# Mutating a minibinder against a C-type lysozyme inhibitor domain

The target was a C-type lysozyme inhibitor domain-containing protein from Hyphomonadaceae.

Target sequence: MFKKSLTCSIIIAGAFAVTGSPANAQSLNETVSYIQGRCVNSTVLRNYSTGSRPVTALSFNVQNGIMSWRYSNGSWTTTVTVPLSDVSSITHSGTEITIRSNSRSVGLDLSDDSVGAAYDTEGFMYCPNADRIVRALEHLVSLEGDDPFAN

Starting binder sequence: MKYIIEEDVIIKLKNKETGEIKEYPIVIRIEVDIDDKNKIKGILTIEDEDGNEIVLVFYAKNVSAEELMKMIEAAKEKLIKLAMMKLDHQ

Backbone model:
């Protein structure tokens, strides 16, 4: 005569590996605030062959994995948008920072123009202490790469 | 129906200190696709001899040929302005 059914209670103590966390959101906000605090309302001279021109940063933001900044040359405002997931490199020369993308995903908009949407593989940002800003931008790119649901 | 037009343009940048003018020959490729419902997709591409490339996309529907040409001219002006800004930094 056979002894019968066992009630098996399995207590699963979940090991929680917390990925994509409040620490990433805090680090993102801190990095954005650092860039804003150093760059926004700063004016640098852009020294090109056509002459030196002051360029003033007006804003810097990150929303939904897309970084966006605006700057003025006194004649118009340029808005640049870059999907963080598409960034391939960030370099600088003096106060000019060049952000390059893997595809033609860098959005370019001019405040005096309403025709169409323009795209390039690179965009420019202007800020004093550009070497530190490049490291902060690279940190933003790395934070996007750590989010498994980033798209 | 697809129309493809290529235009040669020379961007001239004058060095403020020496007065020297650098010339950058570029080609603007204009592709306009008009479907059977008169929906228009315009793609303008600017390339220079160094392979620099900026793309502009616009949409329209049921516009006259005159309106379409005005849109194309405005798109060319925007694209040239962006190219000048890029070339000016080097």
């Amino acid at each position: 005569m056979f002894k019968k059914s066992l009630t098996c209670s399995i207590i699963i103590a979940g090991a929680f590996a917390v990925t994509g966390s409040p620490a990433n959101a805090q680090s993102l906000n801190e990095t954005v605030s650092y860039i804003q605090g150093r760059c926004v309302n700063s004016t640098v001279l852009r020294n090109y062959s056509t002459g030196s021109r002051p360029v003033t940063a007006l804003s810097f933001n990150v929303q939904n994995g897309i970084m966006s900044w605006r700057y003025s040359n006194g004649s118009w405002t340029t808005t640049v948008t870059v999907p963080l997931s598409d960034v391939s490199s960030i370099t600088h020369s003096g106060t000019e920072i060049t952000i390059r993308s893997n595809s033609r995903s860098v959005g370019l908009d001019l405040s005096d123009d309403s025709v169409g949407a323009a795209y390039d593989t690179e965009g420019f940002m202007y800020c004093p202490n550009a070497d530190r800003i490049v490291r902060a931008l690279e940190h933003l790119v790395s934070l996007e790469g750590d989010d498994p649901f980033a798209n | 129906m697809k129309y493809i037009i290529e235009e040669d343009v020379i961007i001239k940048l004058k060095n403020k200190e020496t007065g020297e003018i650098k010339e950058y020959p570029i080609v603007i490729r204009i592709e306009v696709d008009i479907d059977d419902k008169n929906k228009i997709k315009g793609i303008l591409t600017i390339e220079d001899e160094d392979g620099n490339e900026i793309v502009l996309v616009f949409y329209a529907k049921n516009v006259s040929a005159e309106e379409l040409m005005k849109m194309i001219e405005a798109a060319k002006e925007k694209l040239i302005k962006l190219a000048m800004m890029k070339l000016d930094h080097q």

All structures were modeled, and every effect on binding is an estimate that no experiment has tested.

## 1. E53K + F58E

The starting binder was the first reference. In its fourth strand, E53 formed a salt bridge with target R104, and F58 grazed target G116. Were the binder to take on E53K + F58E, the predicted result would be a large loss of binding.

No reliable complex emerged. Lysine may have been repelled by R104, although F58E could also have contributed.

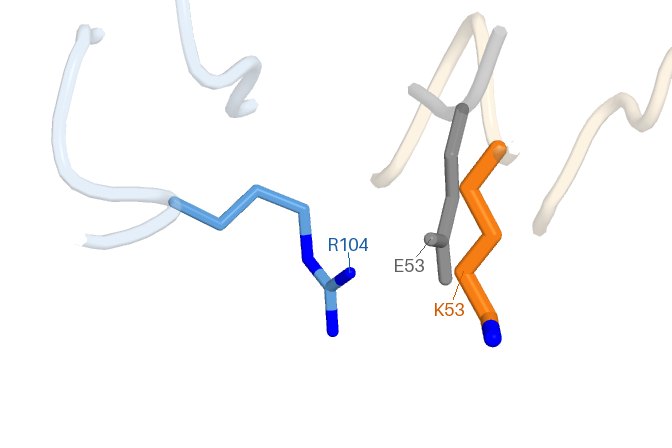
E53K overlaid on the reference pose near target R104, with the old side chain gray, the new one orange and target residues blue. Only one of the repeated predictions is pictured each time, with dashes for its possible hydrogen bonds; the text follows the consensus of the predictions, so the two can differ.

## 2. E53D + A74I + L82Y + D88Q

Binder E53 paired with target R104. Along the binder's helix, A74 touched target V115, L82 met target L108 and L110, and D88 formed salt bridges with target R46 and R53. Binding-wise, this design was predicted to be severely impaired.

Its placement was uncertain. Bulkier side chains at 74 and 82 might have crowded the helix's hydrophobic contacts.

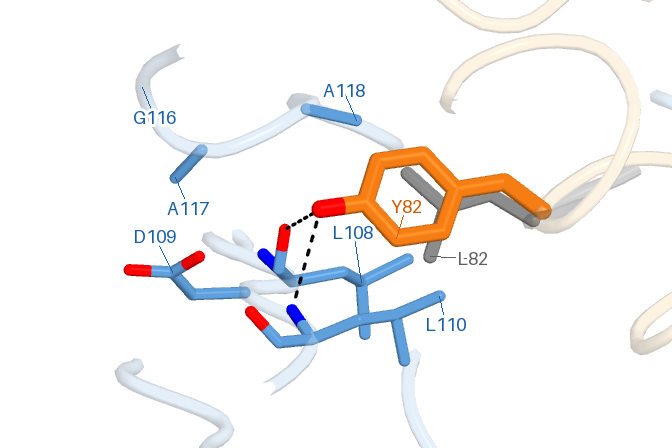
L82Y near target L108, L110 and A118.

## 3. K14L + N15H + A75T + D88E

In the binder's first strand, K14 brushed target S49 and T50, and N15 rested on S49. Binder A75 skimmed target V115, while D88 engaged target R46, Y48, T50 and R53. When these mutations entered the reference, computed binding weakened sharply.

Without a dependable pose, the loss could not be traced to any one mutation.

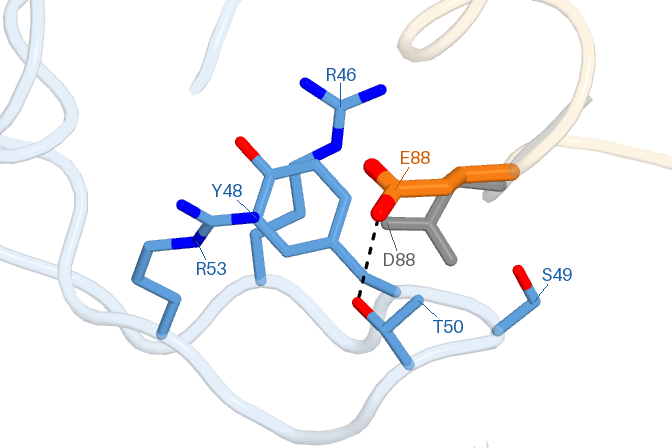
D88E near target R46, Y48, T50 and R53.

## 4. V57F + K86L

Binder V57 shared a backbone hydrogen bond with target A117, and helix residue K86 formed salt bridges with target D120 and E122. Against the target, this design was predicted to perform far worse than the reference.

The model settled on no clear arrangement. Leucine cannot pair with carboxylates, and phenylalanine may have disturbed the strand pairing.

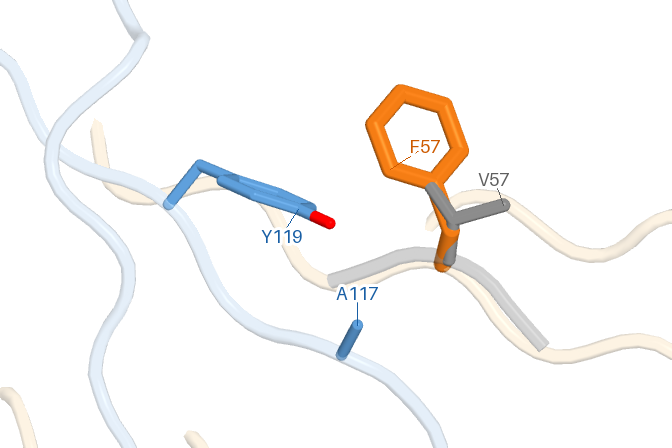
V57F overlaid on the reference pose near target A117 and Y119.

## 5. E53D + I54L + V57E + K86R

Binder E53, I54 and V57 lay against target R104, D120 and A117, respectively, and binder K86 bridged target D120 and E122. Predicted affinity declined steeply from the reference.

No trustworthy pose was found. Three mutations were conservative, but V57E replaced a good strand former with a charged residue, possibly unsettling the backbone pairing.

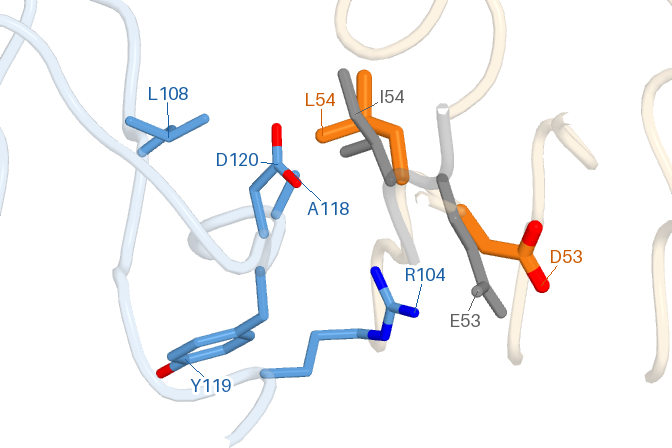
I54L and E53D near target R104, Y119 and D120.

## 6. L13W + H89M

Binder L13 touched target T50. Near the helix's end, H89 lay against target Y48, E96 and F124 and hydrogen-bonded to E96. The computed binding outlook for L13W + H89M was negative.

W13 still touched T50. M89 contacted target R46, E96 and F124, but lost Y48 and the hydrogen bond. Binder K16 also lost its backbone bond to target S49. Histidine's polar ring probably suited this partly aromatic, partly acidic site better, though W13 may share responsibility.

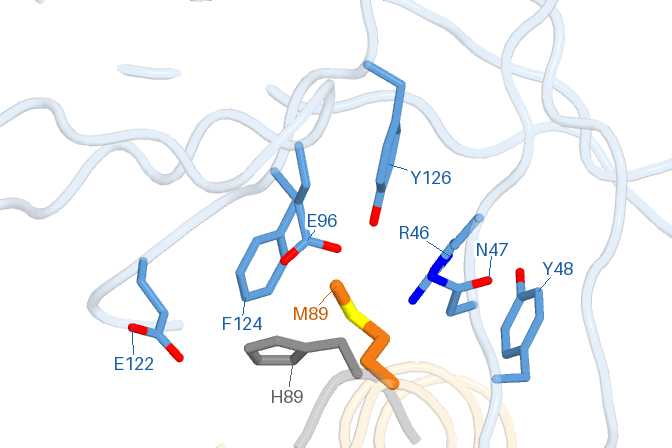
H89M near target R46, Y48, E96 and F124.

## 7. K16T + D88Y

Binder loop residue K16 made a backbone hydrogen bond with target S49 and touched target T50 and G51. Binder D88 paired with both target arginines, R46 and R53, and hydrogen-bonded to T50. With these mutations, the binder would be expected to lose affinity.

T16 bonded to the backbone of T50 instead, and Y88 merely leaned on T50. Removing the carboxylate from this basic, polar patch was a plausible cause.

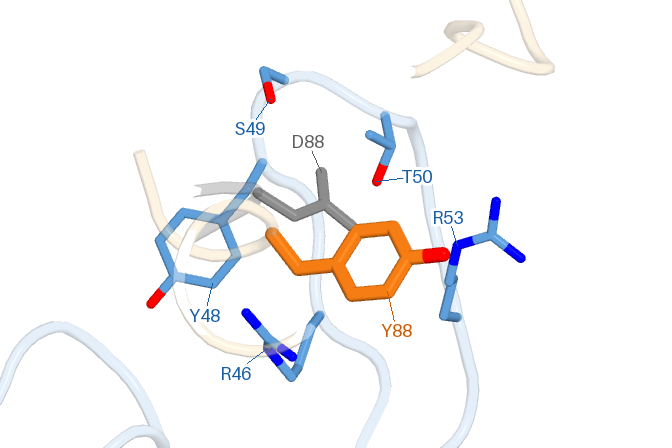
D88Y near target R46, T50 and R53.

## 8. K14H + K16L + K81N + D88P

Binder K14, K16 and D88 all met the target loop around T50. Helix residue K81 lay against target W76 and L110 and formed a salt bridge with target D112. Modeled binding was impaired in this design.

H14 and L16 only grazed T50, N81 kept just W76, and P88 made a backbone hydrogen bond to target S49. Binder V57 lost its bond to target A117. The missing salt bridges probably mattered, and proline may have distorted the helix.

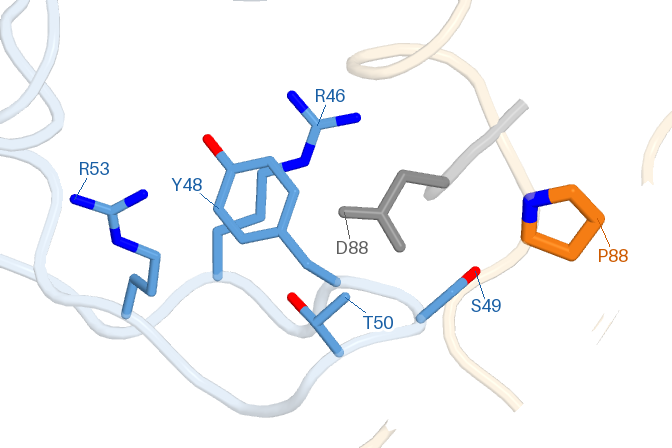
D88P near target R46, S49, T50 and R53.

## 9. K81Y + L82M

Binder K81 touched target W76, L110 and D112, and its neighbor L82 sat on target L108 and L110. Introducing K81Y + L82M greatly weakened predicted binding.

Y81 retained only W76, while M82 contacted L108 and target A118, so neither held L110. Binder V57 again lost its backbone bond. Lysine may fit here because its hydrocarbon stem covers nonpolar surface while its charged tip reaches D112.

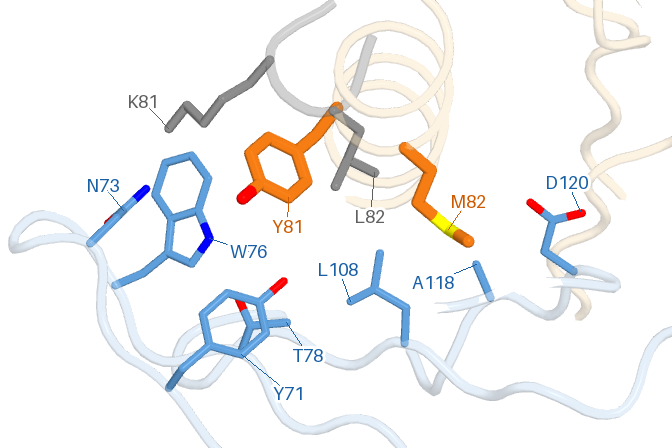
K81Y and L82M near target W76, L108 and A118.

## 10. F58T + H89F

Binder F58 lightly touched target G116, while H89 sat among target Y48, E96 and F124. In the predictions, this design performed much worse than the reference.

It could not be placed reliably. Phenylalanine, like methionine, lacks a side-chain hydrogen-bond donor for E96, but F58T might also have damaged the binder's own packing.

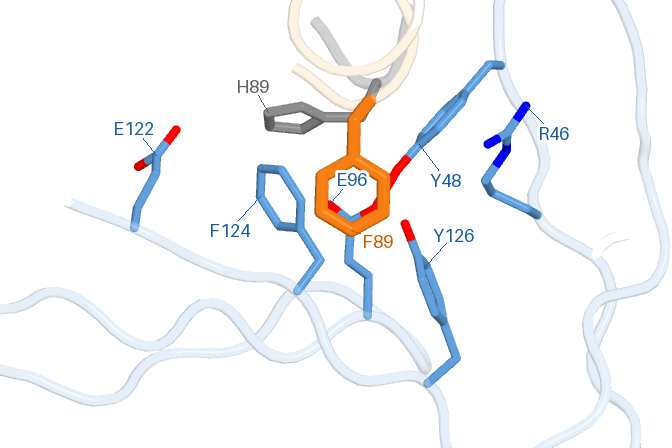
H89F overlaid on the reference pose near target Y48, E96 and F124.

## 11. E53M + D88E

Binder E53 formed a salt bridge with target R104, and binder D88 engaged target R46, Y48, T50 and R53. Predicted affinity improved on the reference, and both mutations were carried forward in a new reference.

M53 lay against R104 and made a backbone hydrogen bond to it. E88 kept Y48 and the hydrogen bond to T50, without salt bridges in this model. Those ion pairs therefore seemed dispensable, with packing and hydrogen bonding perhaps compensating. D88E had also appeared in design 3, showing how little a group's outcome says about each member.

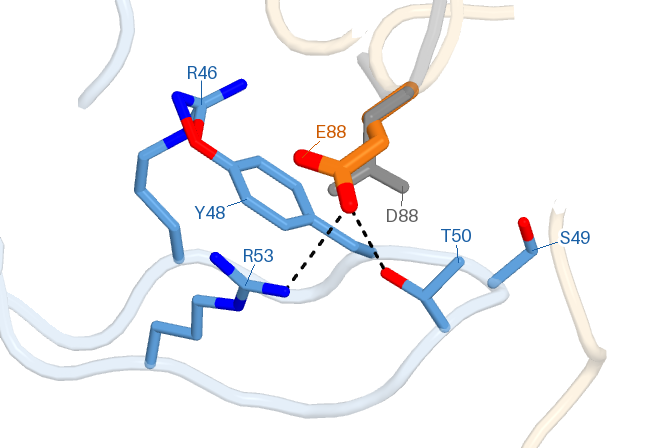
D88E near target R46, Y48, T50 and R53.

## 12. D8N + D50N + E73K + E77N

Binder D8 in the first strand, D50 in a loop, and E73 and E77 in the helix had no persistent target contacts. The modeled binding outlook was positive, and this design became the reference, retaining all four mutations.

Of the new residues, only N77 brushed the target, at D113, so direct contacts did not explain the gain. A less negative binder may have been repelled less by target D109, D112 and D113.

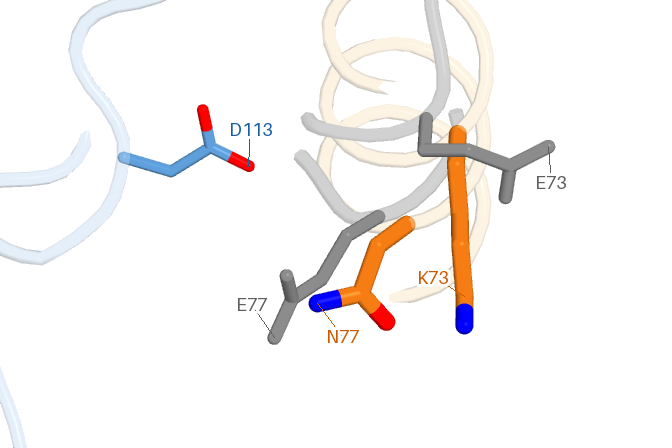
E77N and E73K with target D113.

## 13. E17D + I54K + K78N + H89N

Binder E17 had no steady partner, and I54 touched target D120. Helix residue K78 formed a salt bridge with target D109 and hydrogen-bonded to the backbone of target V115 and G116. Binder H89 now hydrogen-bonded to target Y48, E96 and Y126. Making these mutations would be expected to cost the binder much of its affinity.

No convincing complex formed in the model. Asparagine probably lacked the reach and charge of K78 and the ring packing of H89.

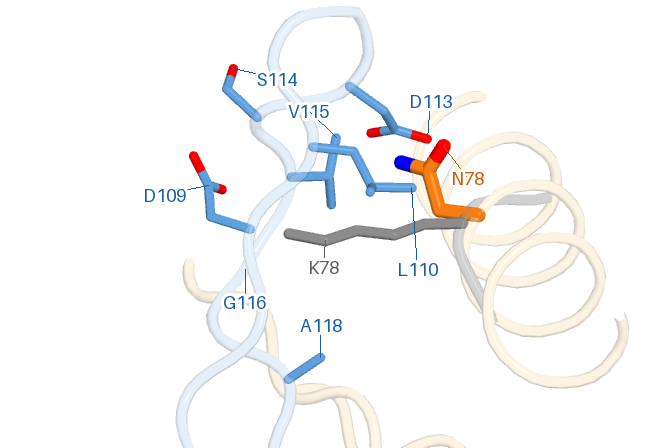
K78N overlaid on the reference pose near target D109, V115 and G116.

## 14. N77K + K86E

Binder N77 skimmed target D113, and K86 paired with target D120 and E122. In terms of computed binding, this design was heavily impaired.

The pose was unresolved. Glutamate facing two carboxylates likely turned attraction into repulsion, although N77K was never tested separately.

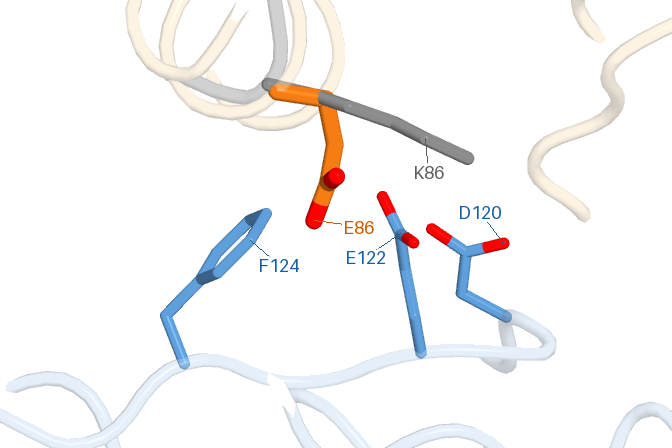
K86E overlaid on the reference pose near target D120 and E122.

## 15. L13I + N15D + K81Q + K86E

Binder L13 and N15 touched target T50 and S49, respectively. Binder K81 paired with target D112, and K86 with target D120 and E122. Adding these mutations to the reference drastically weakened modeled binding.

Again, no credible pose appeared. Losing both lysines and adding acidic residues would probably make the target's acidic face harder to approach.

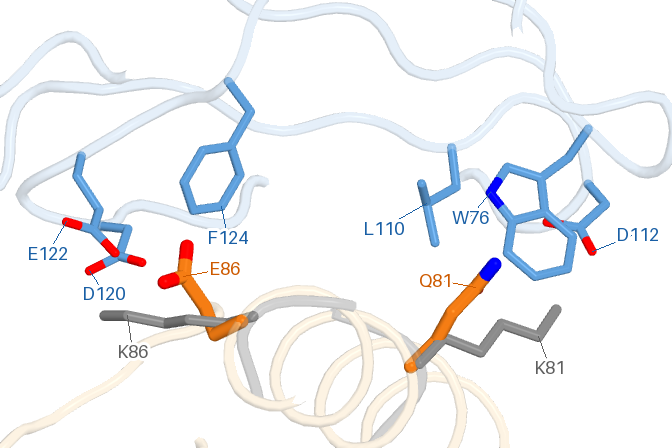
K86E and K81Q overlaid on the reference pose near target W76, D112, D120 and E122.

## 16. V27T + M71Q

Binder V27, in the second strand, made no lasting target contact, and helix residue M71 grazed target V115. This design was predicted to perform on par with the reference, which stayed in place.

T27 remained out of contact, and Q71 still grazed V115. Both positions seemed peripheral enough to tolerate added polarity.

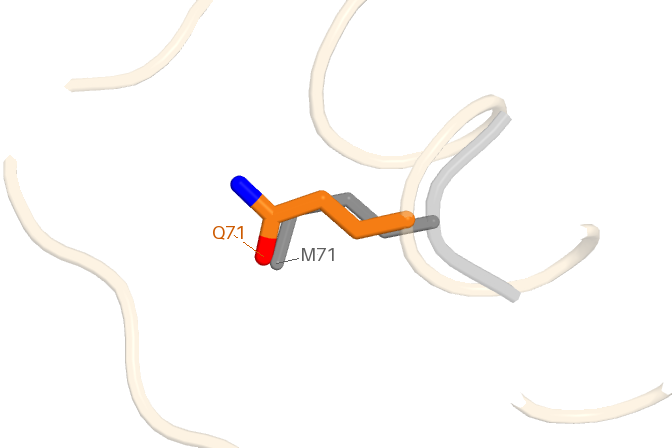
M71Q, with no target residue close enough to be drawn.

## 17. K16S + E17I + L82F + H89Y

Binder K16 bonded to the backbone of target S49, while E17 had no stable contact. Binder L82 met target L108 and L110, and H89 hydrogen-bonded to target Y48, E96 and Y126. Computed affinity fell far below the reference.

S16 bonded to target T50, and I17 stayed unengaged. F82 added contacts with target D109 and A118, but Y89 only rested on target R46 and E96, and binder E88 lost its bond to T50. The extra packing apparently could not offset the lost hydrogen bonds.

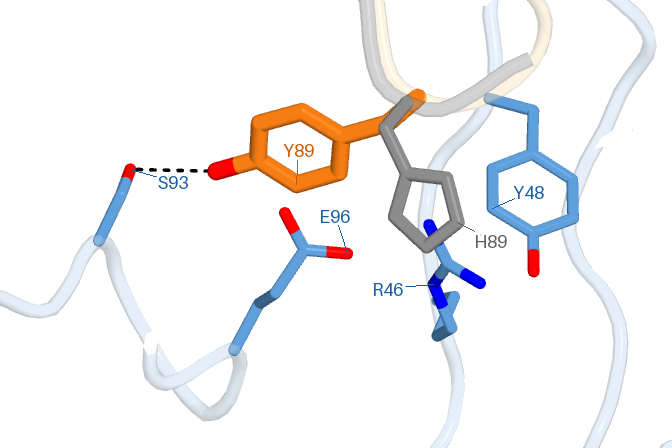
H89Y near target R46, Y48 and E96, with the old binder overlaid on the new pose.

## 18. L56R + A75R

In the binder's fourth strand, L56 lay against target G116 and A118, while helix residue A75 brushed target V115. The predicted binding outlook was strongly negative.

The complex could not be modeled with confidence. Long, charged arginines probably fitted poorly against these small, nonpolar target residues.

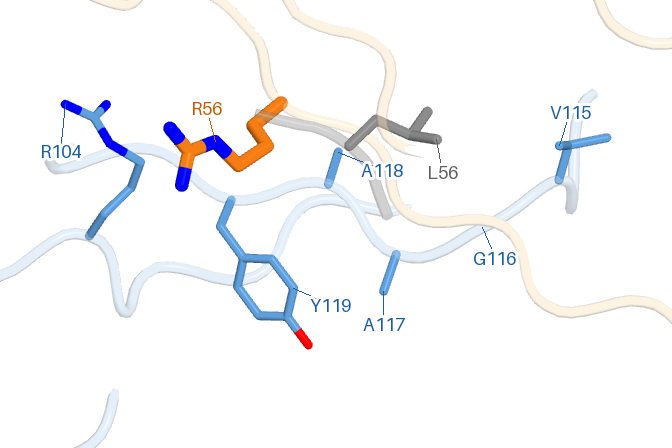
L56R overlaid on the reference pose near target G116, A117 and A118.

## What the predictions favor

The best design overall was design 12, carrying D8N + D50N + E53M + E73K + E77N + D88E. It was predicted to bind better than the start, through a confidently modeled interface.

Final binder sequence: MKYIIEENVIIKLKNKETGEIKEYPIVIRIEVDIDDKNKIKGILTIEDENGNMIVLVFYAKNVSAEELMKMIKAAKNKLIKLAMMKLEHQ

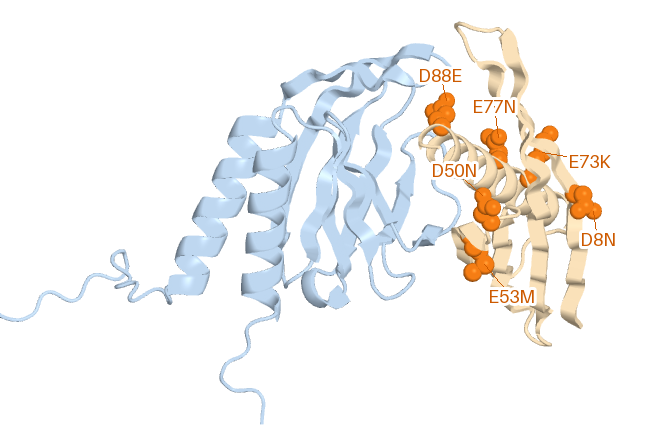
The final complex, with the target pale blue, the binder pale orange and side chains differing from the start shown as orange spheres.

Because mutations always came in groups, preferences at single positions remain inferences. The predictions favored a binder strand with nonpolar residues from 53 to 57, with M53 against target R104 and with V55 and V57 bonding to the backbone of target Y119 and A117. Binder K16 supplied another backbone bond, to target S49.

On the helix, they favored lysines at 78, 81 and 86, facing target D109, D112 and the D120/E122 pair, respectively. Between these, compact or flexible nonpolar residues, binder A74, L82 and M85, covered target V115, L108/L110 and W76. At the helix's end, they favored an acidic residue at 88, which in the final model reached target R46 and T50, and histidine at 89, bonding to target Y48, E96 and Y126.

The predictions also favored less negative charge outside the interface. They argued against replacing those lysines or H89, enlarging L82, or putting charged side chains at binder positions 54, 56 and 57.